# Substitutions in a nanobody against elongation factor Tu

The target is bacterial elongation factor Tu: MSSDIININAKLTLYTKENGGRETGIGTGYRPNHVMEYLPNSTDFPTTYIGQIDFEKDRIYPGETENVKIMFLRHQNIEELLKKGRIWWIHEGTRKIGEAEVLEILSE

The starting nanobody, numbered sequentially rather than by an antibody scheme: EVQLVESGGGLVQPGRSLTLSCAASGFTFGDYILGWYRQAPGKQRELVAAILDDNKAYADSVKGRFTISRDNAKNSIYLQMNSLRPEDTALYYCAALRFGTRRFYWGQGTQVTVSS

The two are predicted to dock like this:
């Protein structure tokens, strides 16, 4: 059992281009900026987390919602945040391009 | 074969700075989570900092003081440690992990001692 990786199933939603999302789809192995919380009254870019999004479809396009698997590195202070139903945001740099929801924490 | 070699450890006074380096060979960096872990006497090894693409992660105890960086041309990562405290005293390890294989590679470690 790898104690350094947390696996989850998540519901990933990519916003449409019109709502600020990407112009093109993503492929499996996608490594965006994962944002769990924004700092109130701050212009600083929030803390991001290291995680990879995997899925079986060829691509997920802007405007779609799909079930995905996400692997996060442990010990980056994310463990307490990953609870069923938790929502977080998907960024590419400062652009918020989607959101995700924890569906299930997978055992290893 | 993957090898990670740390350097830059030493004895420094509190409040001073130190830069650790880790040279990697046997792989190309692109898909690896690269990081620094540390182990103080009597304690478990803990994550200090990690980097993958443009995402960086830090332990709470070092945020604002330590910075991880990478130089793909030199196959190296660095840990800039500022405002060092006695509790930063530990053996510091460079590590590499690829999500798909879940195999961790470790260096031998470089000692950092923060003392008056």

All structures and binding effects described here are predicted by computation, and none is measured.

## CDR1, CDR2 and the end of CDR3

The binder's G30 makes a backbone hydrogen bond to target R31, and its F104 rests against target D4. How does G30R+F104Q bind compared with the starting design, our first reference?

It is predicted to bind more tightly and becomes the reference. R30 keeps the backbone bond, while Q104 hydrogen-bonds to D4. Binder L97 loses target I5, and binder R102 loses its bond to target N7. An amide plausibly suits aspartate better than a phenyl ring does, but this step isolates neither substitution.

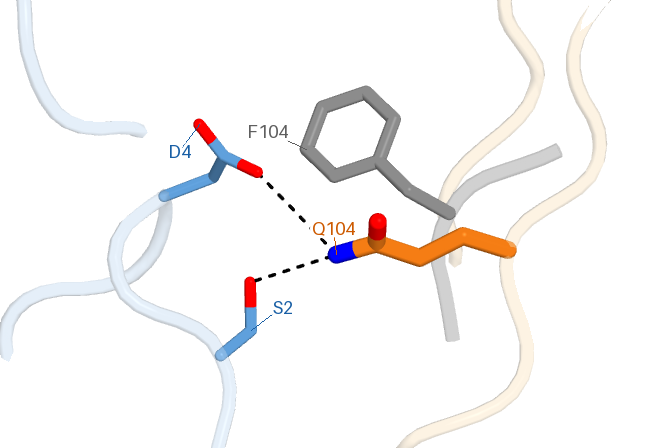
F104Q, with the old side chain in gray, the new one in orange, and target S2 and D4 in blue. Throughout, dashed lines are the polar contacts of just the one model drawn; the text counts only contacts that most of the models share.

Binder N55 hydrogen-bonds to target N33, T48 and the P32 backbone, and lies against Y49 and I50. Does N55T weaken the interaction?

Yes, the predicted interaction weakens, so N55 stays. Threonine touches T48, Y49 and I50 without those bonds, and binder D54 loses its bond to N33. The shorter side chain probably cannot bridge the amide's partners.

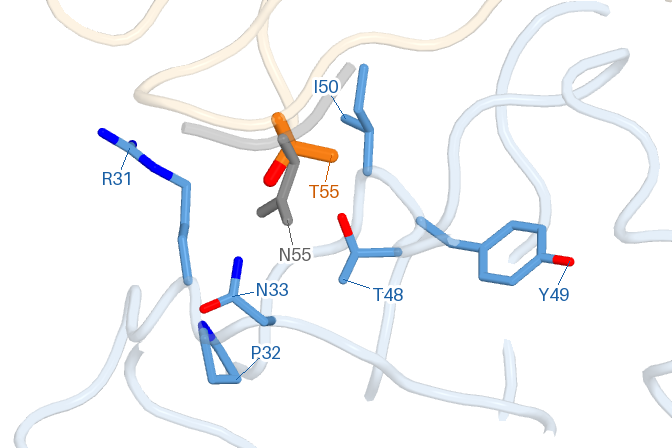
N55T among target P32, N33, T48, Y49 and I50.

In CDR3, binder R102 now leans on target M1. Would the R102G variant lose grip?

Yes, its modelled grip loosens, and the reference stands. Glycine makes no lasting contact. Binder N55 also withdraws from target Y49 and I50, and binder A57 from target Q76. In this background, a more flexible CDR3 may change how the whole binder sits.

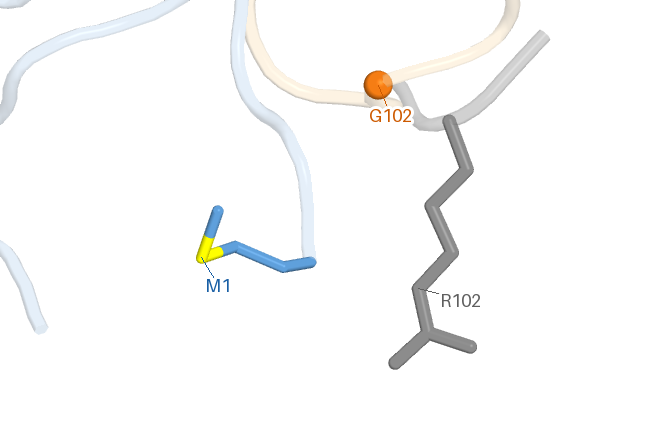
R102G beside target M1.

Binder L34, in CDR1, has no persistent contact with the target. Is L34M any cause for worry?

No, it is expected to enhance binding and joins the reference. M34 has no persistent contact either, and binder D31 loses a salt bridge to target R31. The contacts do not explain the gain.

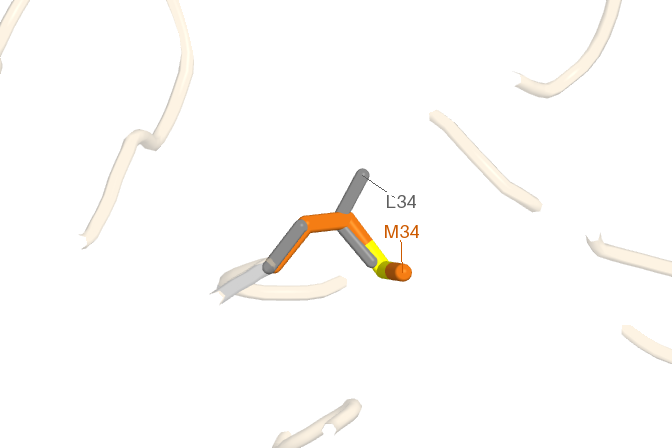
L34M, with no target residue near enough to draw.

Binder R30 bonds through its backbone to target R31, and binder Q104 now touches target M1 and bonds to its backbone. Binder F99 nestles among target I5, I50, G51, Q52, M71 and F72. What is the verdict on R30Q+F99Y+Q104P?

Unfavorable: predicted binding is far weaker, and the set is dropped. No reliable bound arrangement emerges. Burying a tyrosine hydroxyl or constraining the backbone with proline could be costly, but the causes cannot be separated.

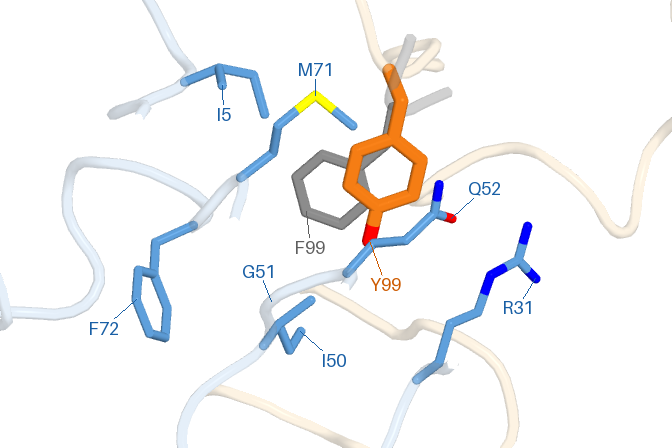
F99Y with target I5, I50, G51, Q52, M71 and F72.

Consider R30K+Y58M, where binder R30 has its backbone bond to target R31 and binder Y58 only grazes target N77. Does the pair raise, lower or preserve binding?

It preserves predicted binding, and the reference is unchanged. K30 only brushes R31, and M58 remains marginal at N77. Neither original side chain seems essential.

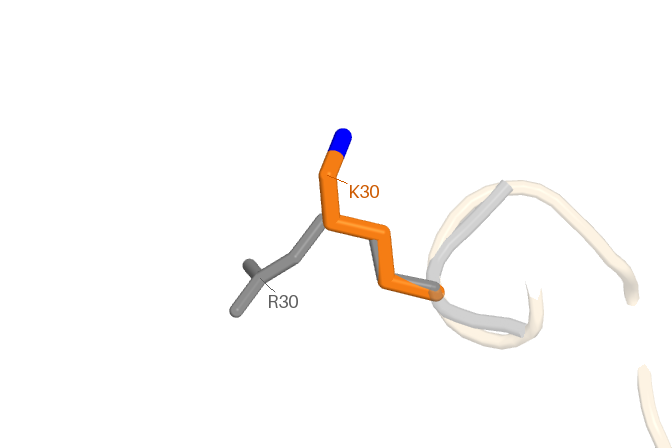
R30K, with no target residue within drawing range.

## CDR2 and the surface around target I50

Binder A50 lightly touches target I50 and L73, binder L52 rests on target R31 and I50, and binder D53 forms a salt bridge with R31. How does A50V+L52Q+D53W bind compared with the reference?

It is predicted to bind far more weakly and is discarded. The binder finds no dependable placement. Losing the charge pair, making a hydrophobic contact polar and adding bulk could each contribute.

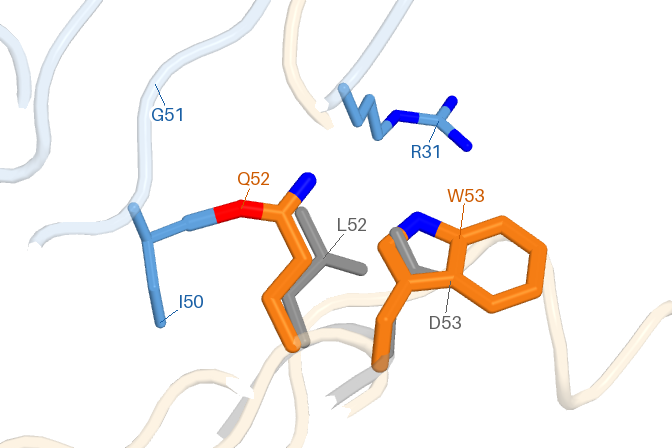
L52Q+D53W near target R31, I50 and G51.

Binder F99 spans the target patch of I5, I50, G51, Q52, M71 and F72. Does F99S weaken the interaction?

Yes, the computed interaction weakens greatly, so F99 stays. Serine retains only M71. Binder I33 also reaches M71, but binder D54 and N55 lose their bonds to target N33, and N55 its bond to T48. A small polar residue probably leaves this largely hydrophobic patch unfilled, unsettling CDR2 as well.

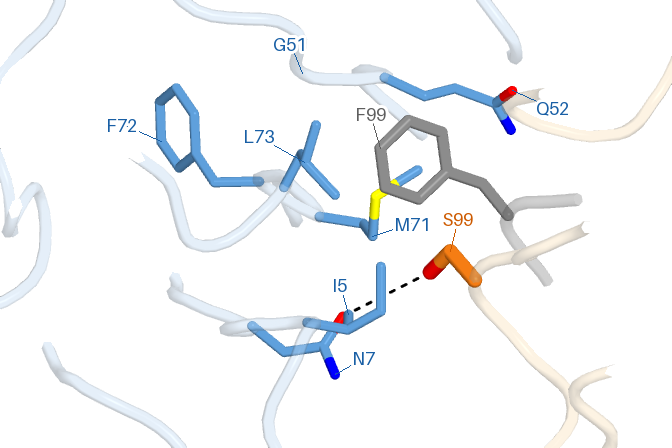
F99S with target I5, G51, Q52, M71 and F72.

Binder N55 supplies hydrogen bonds to target P32, N33 and T48. Would the N55M variant lose grip?

Yes, its predicted grip loosens, and it is set aside. Methionine lies against target R31 and I50 without those bonds. Binder A57 trades target Q76 for I50 and H75, and binder L47 gains target L73, while binder I33 loses I50 and binder D54 loses N33. New packing apparently cannot replace the polar network.

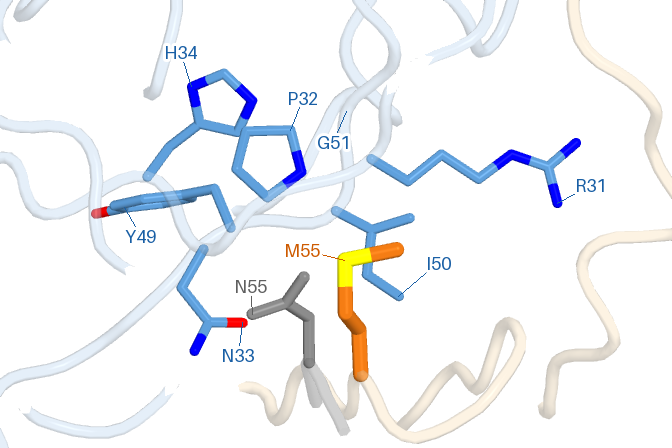
N55M among target R31, P32, N33 and I50.

Binder K56 only skims target T48. Should we worry that K56Q might harm binding?

No, it is predicted to leave binding about the same, and the reference keeps K56. Glutamine skims target T48 and I50, suggesting that the charge at this peripheral position matters little.

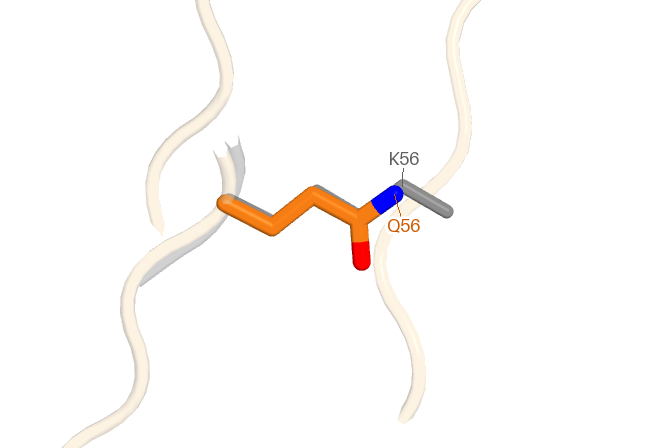
K56Q, with no target residue close enough to show.

Binder D54 hydrogen-bonds to target N33, while binder Y58 hardly reaches target N77. What is the verdict on D54L+Y58R?

Unfavorable: modelled binding is weaker, and neither is kept. L54 makes only glancing contact with target N33 and T48, as R58 does with N77. Leucine's inability to replace the hydrogen bond is a likely cause, though Y58R may contribute.

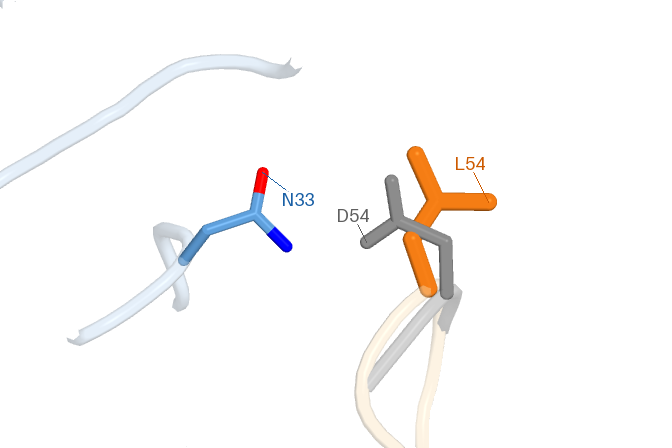
D54L beside target N33.

Consider L52I, at a binder leucine that sits against target R31 and I50. Does it raise, lower or preserve binding?

It lowers predicted binding sharply, so L52 stays. Isoleucine touches the same residues, but its surroundings shift. Binder N55 trades its bond to target T48 for one to the R31 backbone, binder D54 loses target N33, and binder I33 loses I50. Binder A57 and F99 gain I50 and R31, respectively. Branching nearer the backbone may displace CDR2.

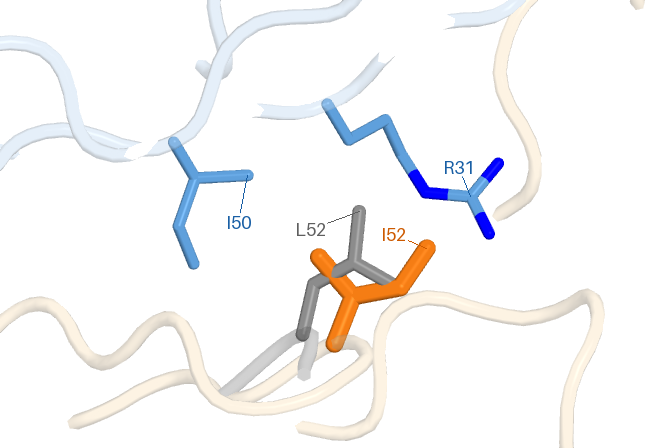
L52I against target R31 and I50.

## CDR2 and CDR3 across the target's strands and loops

Binder N55 bonds to target P32, N33 and T48, while binder G100 and R102 merely brush target M71 and S2, respectively. How does N55H+G100Y+R102L bind compared with the reference?

It is predicted to bind far more weakly and is not retained. H55 bonds to N33 and the target's R31 backbone, Y100 bonds to target Q52 and D54, and L102 meets target M1 and S2. Elsewhere, binder K63 gains a bond to target T47, but binder I33, D54 and A57 lose target I50, N33 and Q76, respectively. The new contacts may come at the expense of the original fit, though no single substitution can be blamed.

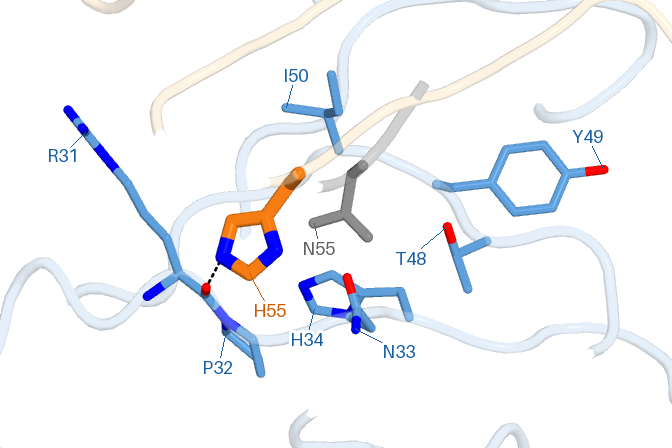
N55H among target R31, P32, N33 and T48.

Binder I51 and Y58 make faint contact with target I50 and N77, respectively, and binder F99 fills the patch between target I5 and M71. Does I51F+Y58L+F99Y weaken the interaction?

Yes, the predicted interaction is far weaker, and the reference holds. No trustworthy complex emerges. Both variants containing F99Y behave this way, which casts suspicion on the hydroxyl, but each carries other substitutions.

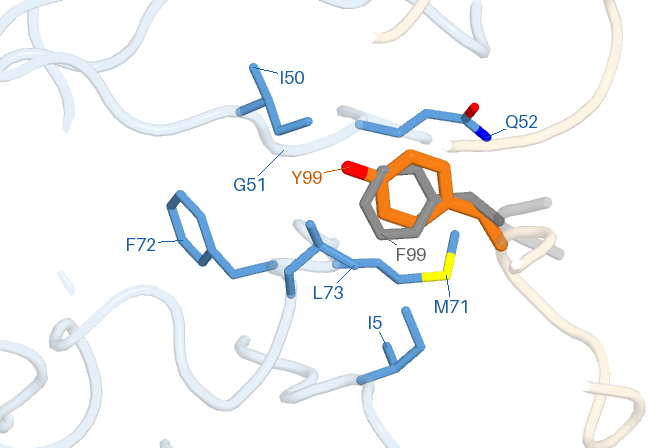
F99Y with target I5, I50, Q52, M71, F72 and L73.

Binder D53 pairs its negative charge with target R31. Would the D53Q variant lose grip?

Yes, its computed grip loosens greatly, so D53 stays. Glutamine still lies against R31 but forms no salt bridge. With no other contacts changing, the lost charge pair is the likely reason.

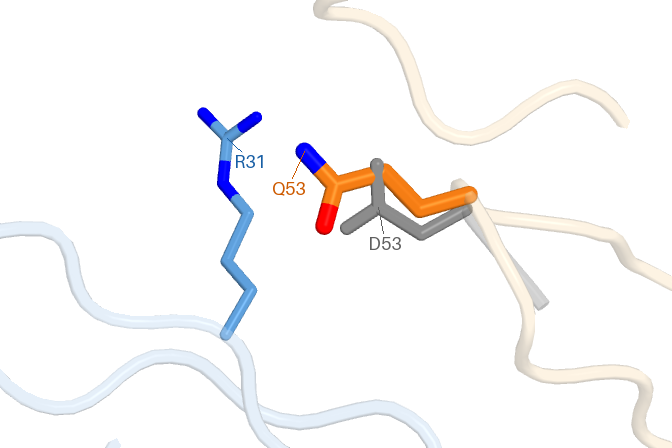
D53Q beside target R31.

Binder A57 sits against target Q76. Is there reason to worry about A57M?

Yes, binding is predicted to worsen, and alanine remains. Methionine still touches Q76, and binder N55 gains packing against target N33. These contacts do not account for the decline.

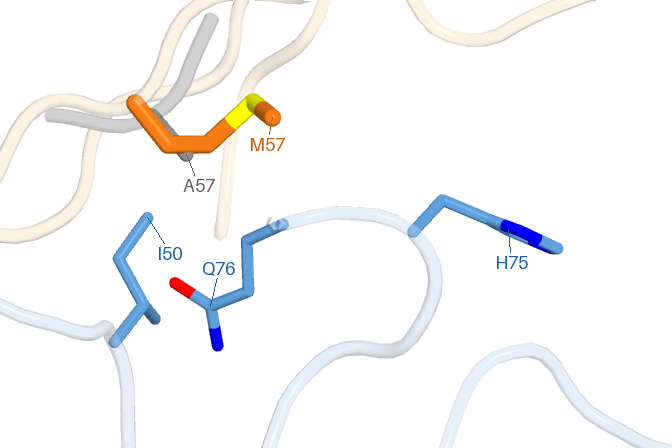
A57M near target I50, H75 and Q76.

## Around target I50 and the N-terminal segment

Binder I33 contacts target I50 and L73, and binder R102 grazes target S2. Binder F99 covers target I5, I50, G51, Q52, M71 and F72. What is the verdict on I33V+F99L+R102G?

Favorable: predicted binding is stronger, and this becomes the reference. V33 keeps I50, L99 keeps I5, G51 and Q52, and G102 brushes target M1 and I5. Binder L97 gains target D4. Smaller hydrophobic residues may let CDR3 settle differently. R102G alone is unfavorable in an earlier reference, so either its effect depends on context or its companions outweigh it.

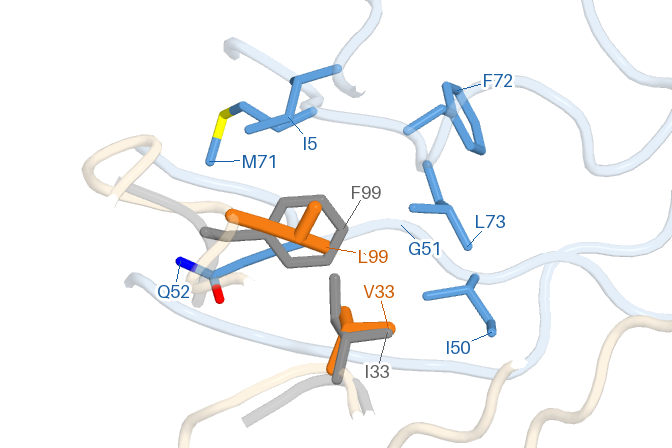
F99L+I33V with target I5, I50, G51, Q52 and L73.

Consider L52M+Y58N, where binder L52 rests on target R31 and I50 and binder Y58 scarcely meets target N77. Does the pair raise, lower or preserve binding?

It lowers predicted binding and is not kept. Both new residues retain the old contacts, which leaves the decline unexplained. A need for leucine's particular shape would agree with L52I, but Y58N could also matter.

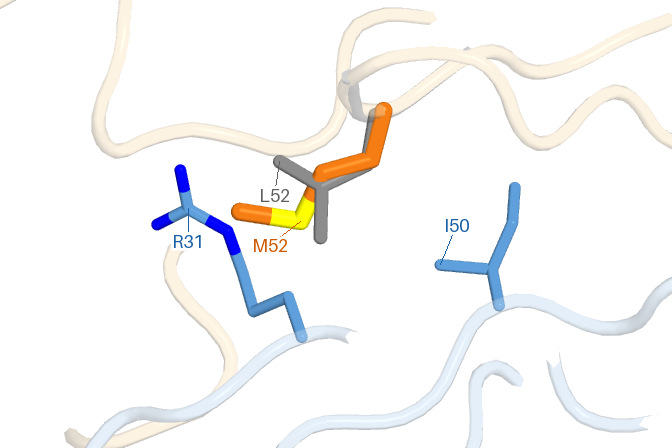
L52M against target R31 and I50.

Binder G102 lightly touches target M1 and I5, and binder Q104 hydrogen-bonds to target D4. How does G102R+Q104F bind compared with the reference?

It is predicted to bind more weakly, so the reference stands. R102 lies against I5, and F104 against M1 and D4, but the hydrogen bond disappears and binder L97 loses D4. This fits a preference for a polar partner at D4 without isolating it.

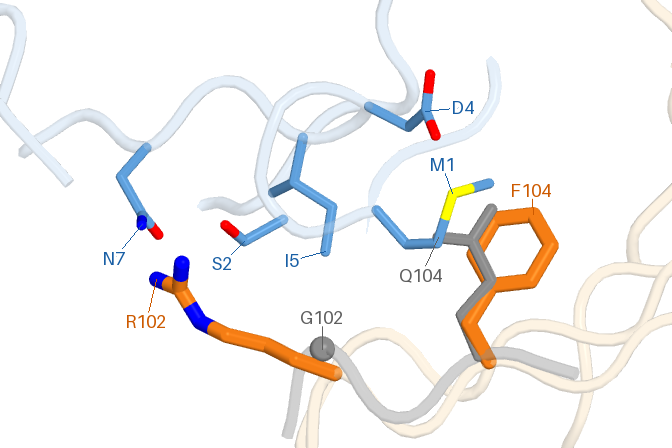
G102R+Q104F near target M1, S2, D4, I5 and N7.

## What the target wants

The best design carries G30R+I33V+L34M+F99L+R102G+F104Q. It is predicted to bind far better than the start, with a confidently modelled interface.

Its sequence is: EVQLVESGGGLVQPGRSLTLSCAASGFTFRDYVMGWYRQAPGKQRELVAAILDDNKAYADSVKGRFTISRDNAKNSIYLQMNSLRPEDTALYYCAALRLGTGRQYWGQGTQVTVSS

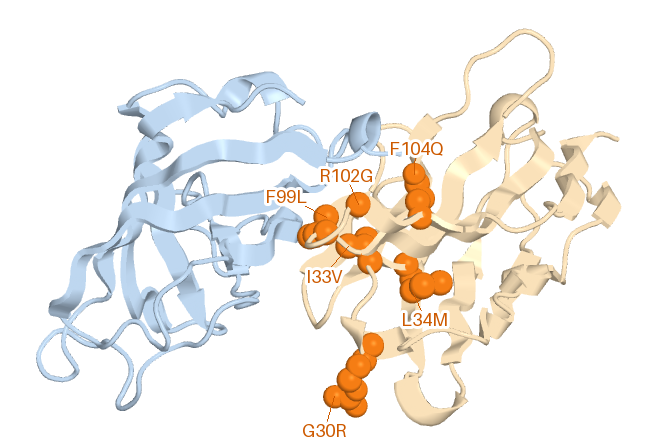
The final complex, with the target in pale blue, the binder in pale orange and side chains that differ from the start as orange spheres.

The predictions favor keeping the core of the binder's CDR2. That means leucine at 52 against target R31 and I50, a negative charge at 53 for R31, and asparagine at 55 to bond with target P32, N33 and T48. Binder position 54 probably needs a hydrogen-bonding side chain for N33, and position 57 does better with alanine than with methionine.

In CDR3, they favor a hydrophobic residue at binder position 99, either phenylalanine or, alongside V33 and G102, leucine, facing target I5, G51 and Q52. Glutamine at binder position 104 appears to suit target D4, although that evidence comes from combined substitutions. Binder M34 helps without a steady target contact, while positions 30, 56 and 58 tolerate some change. The framework contacts from binder L47 to target H75 and binder D60 to target N77 persist but are untested.

The predictions argue against neutralizing binder D53, reshaping L52, replacing the amide of N55, or putting serine, and possibly tyrosine, at 99. They also give no support to gaining new contacts at the cost of the CDR2 hydrogen bonds around target N33.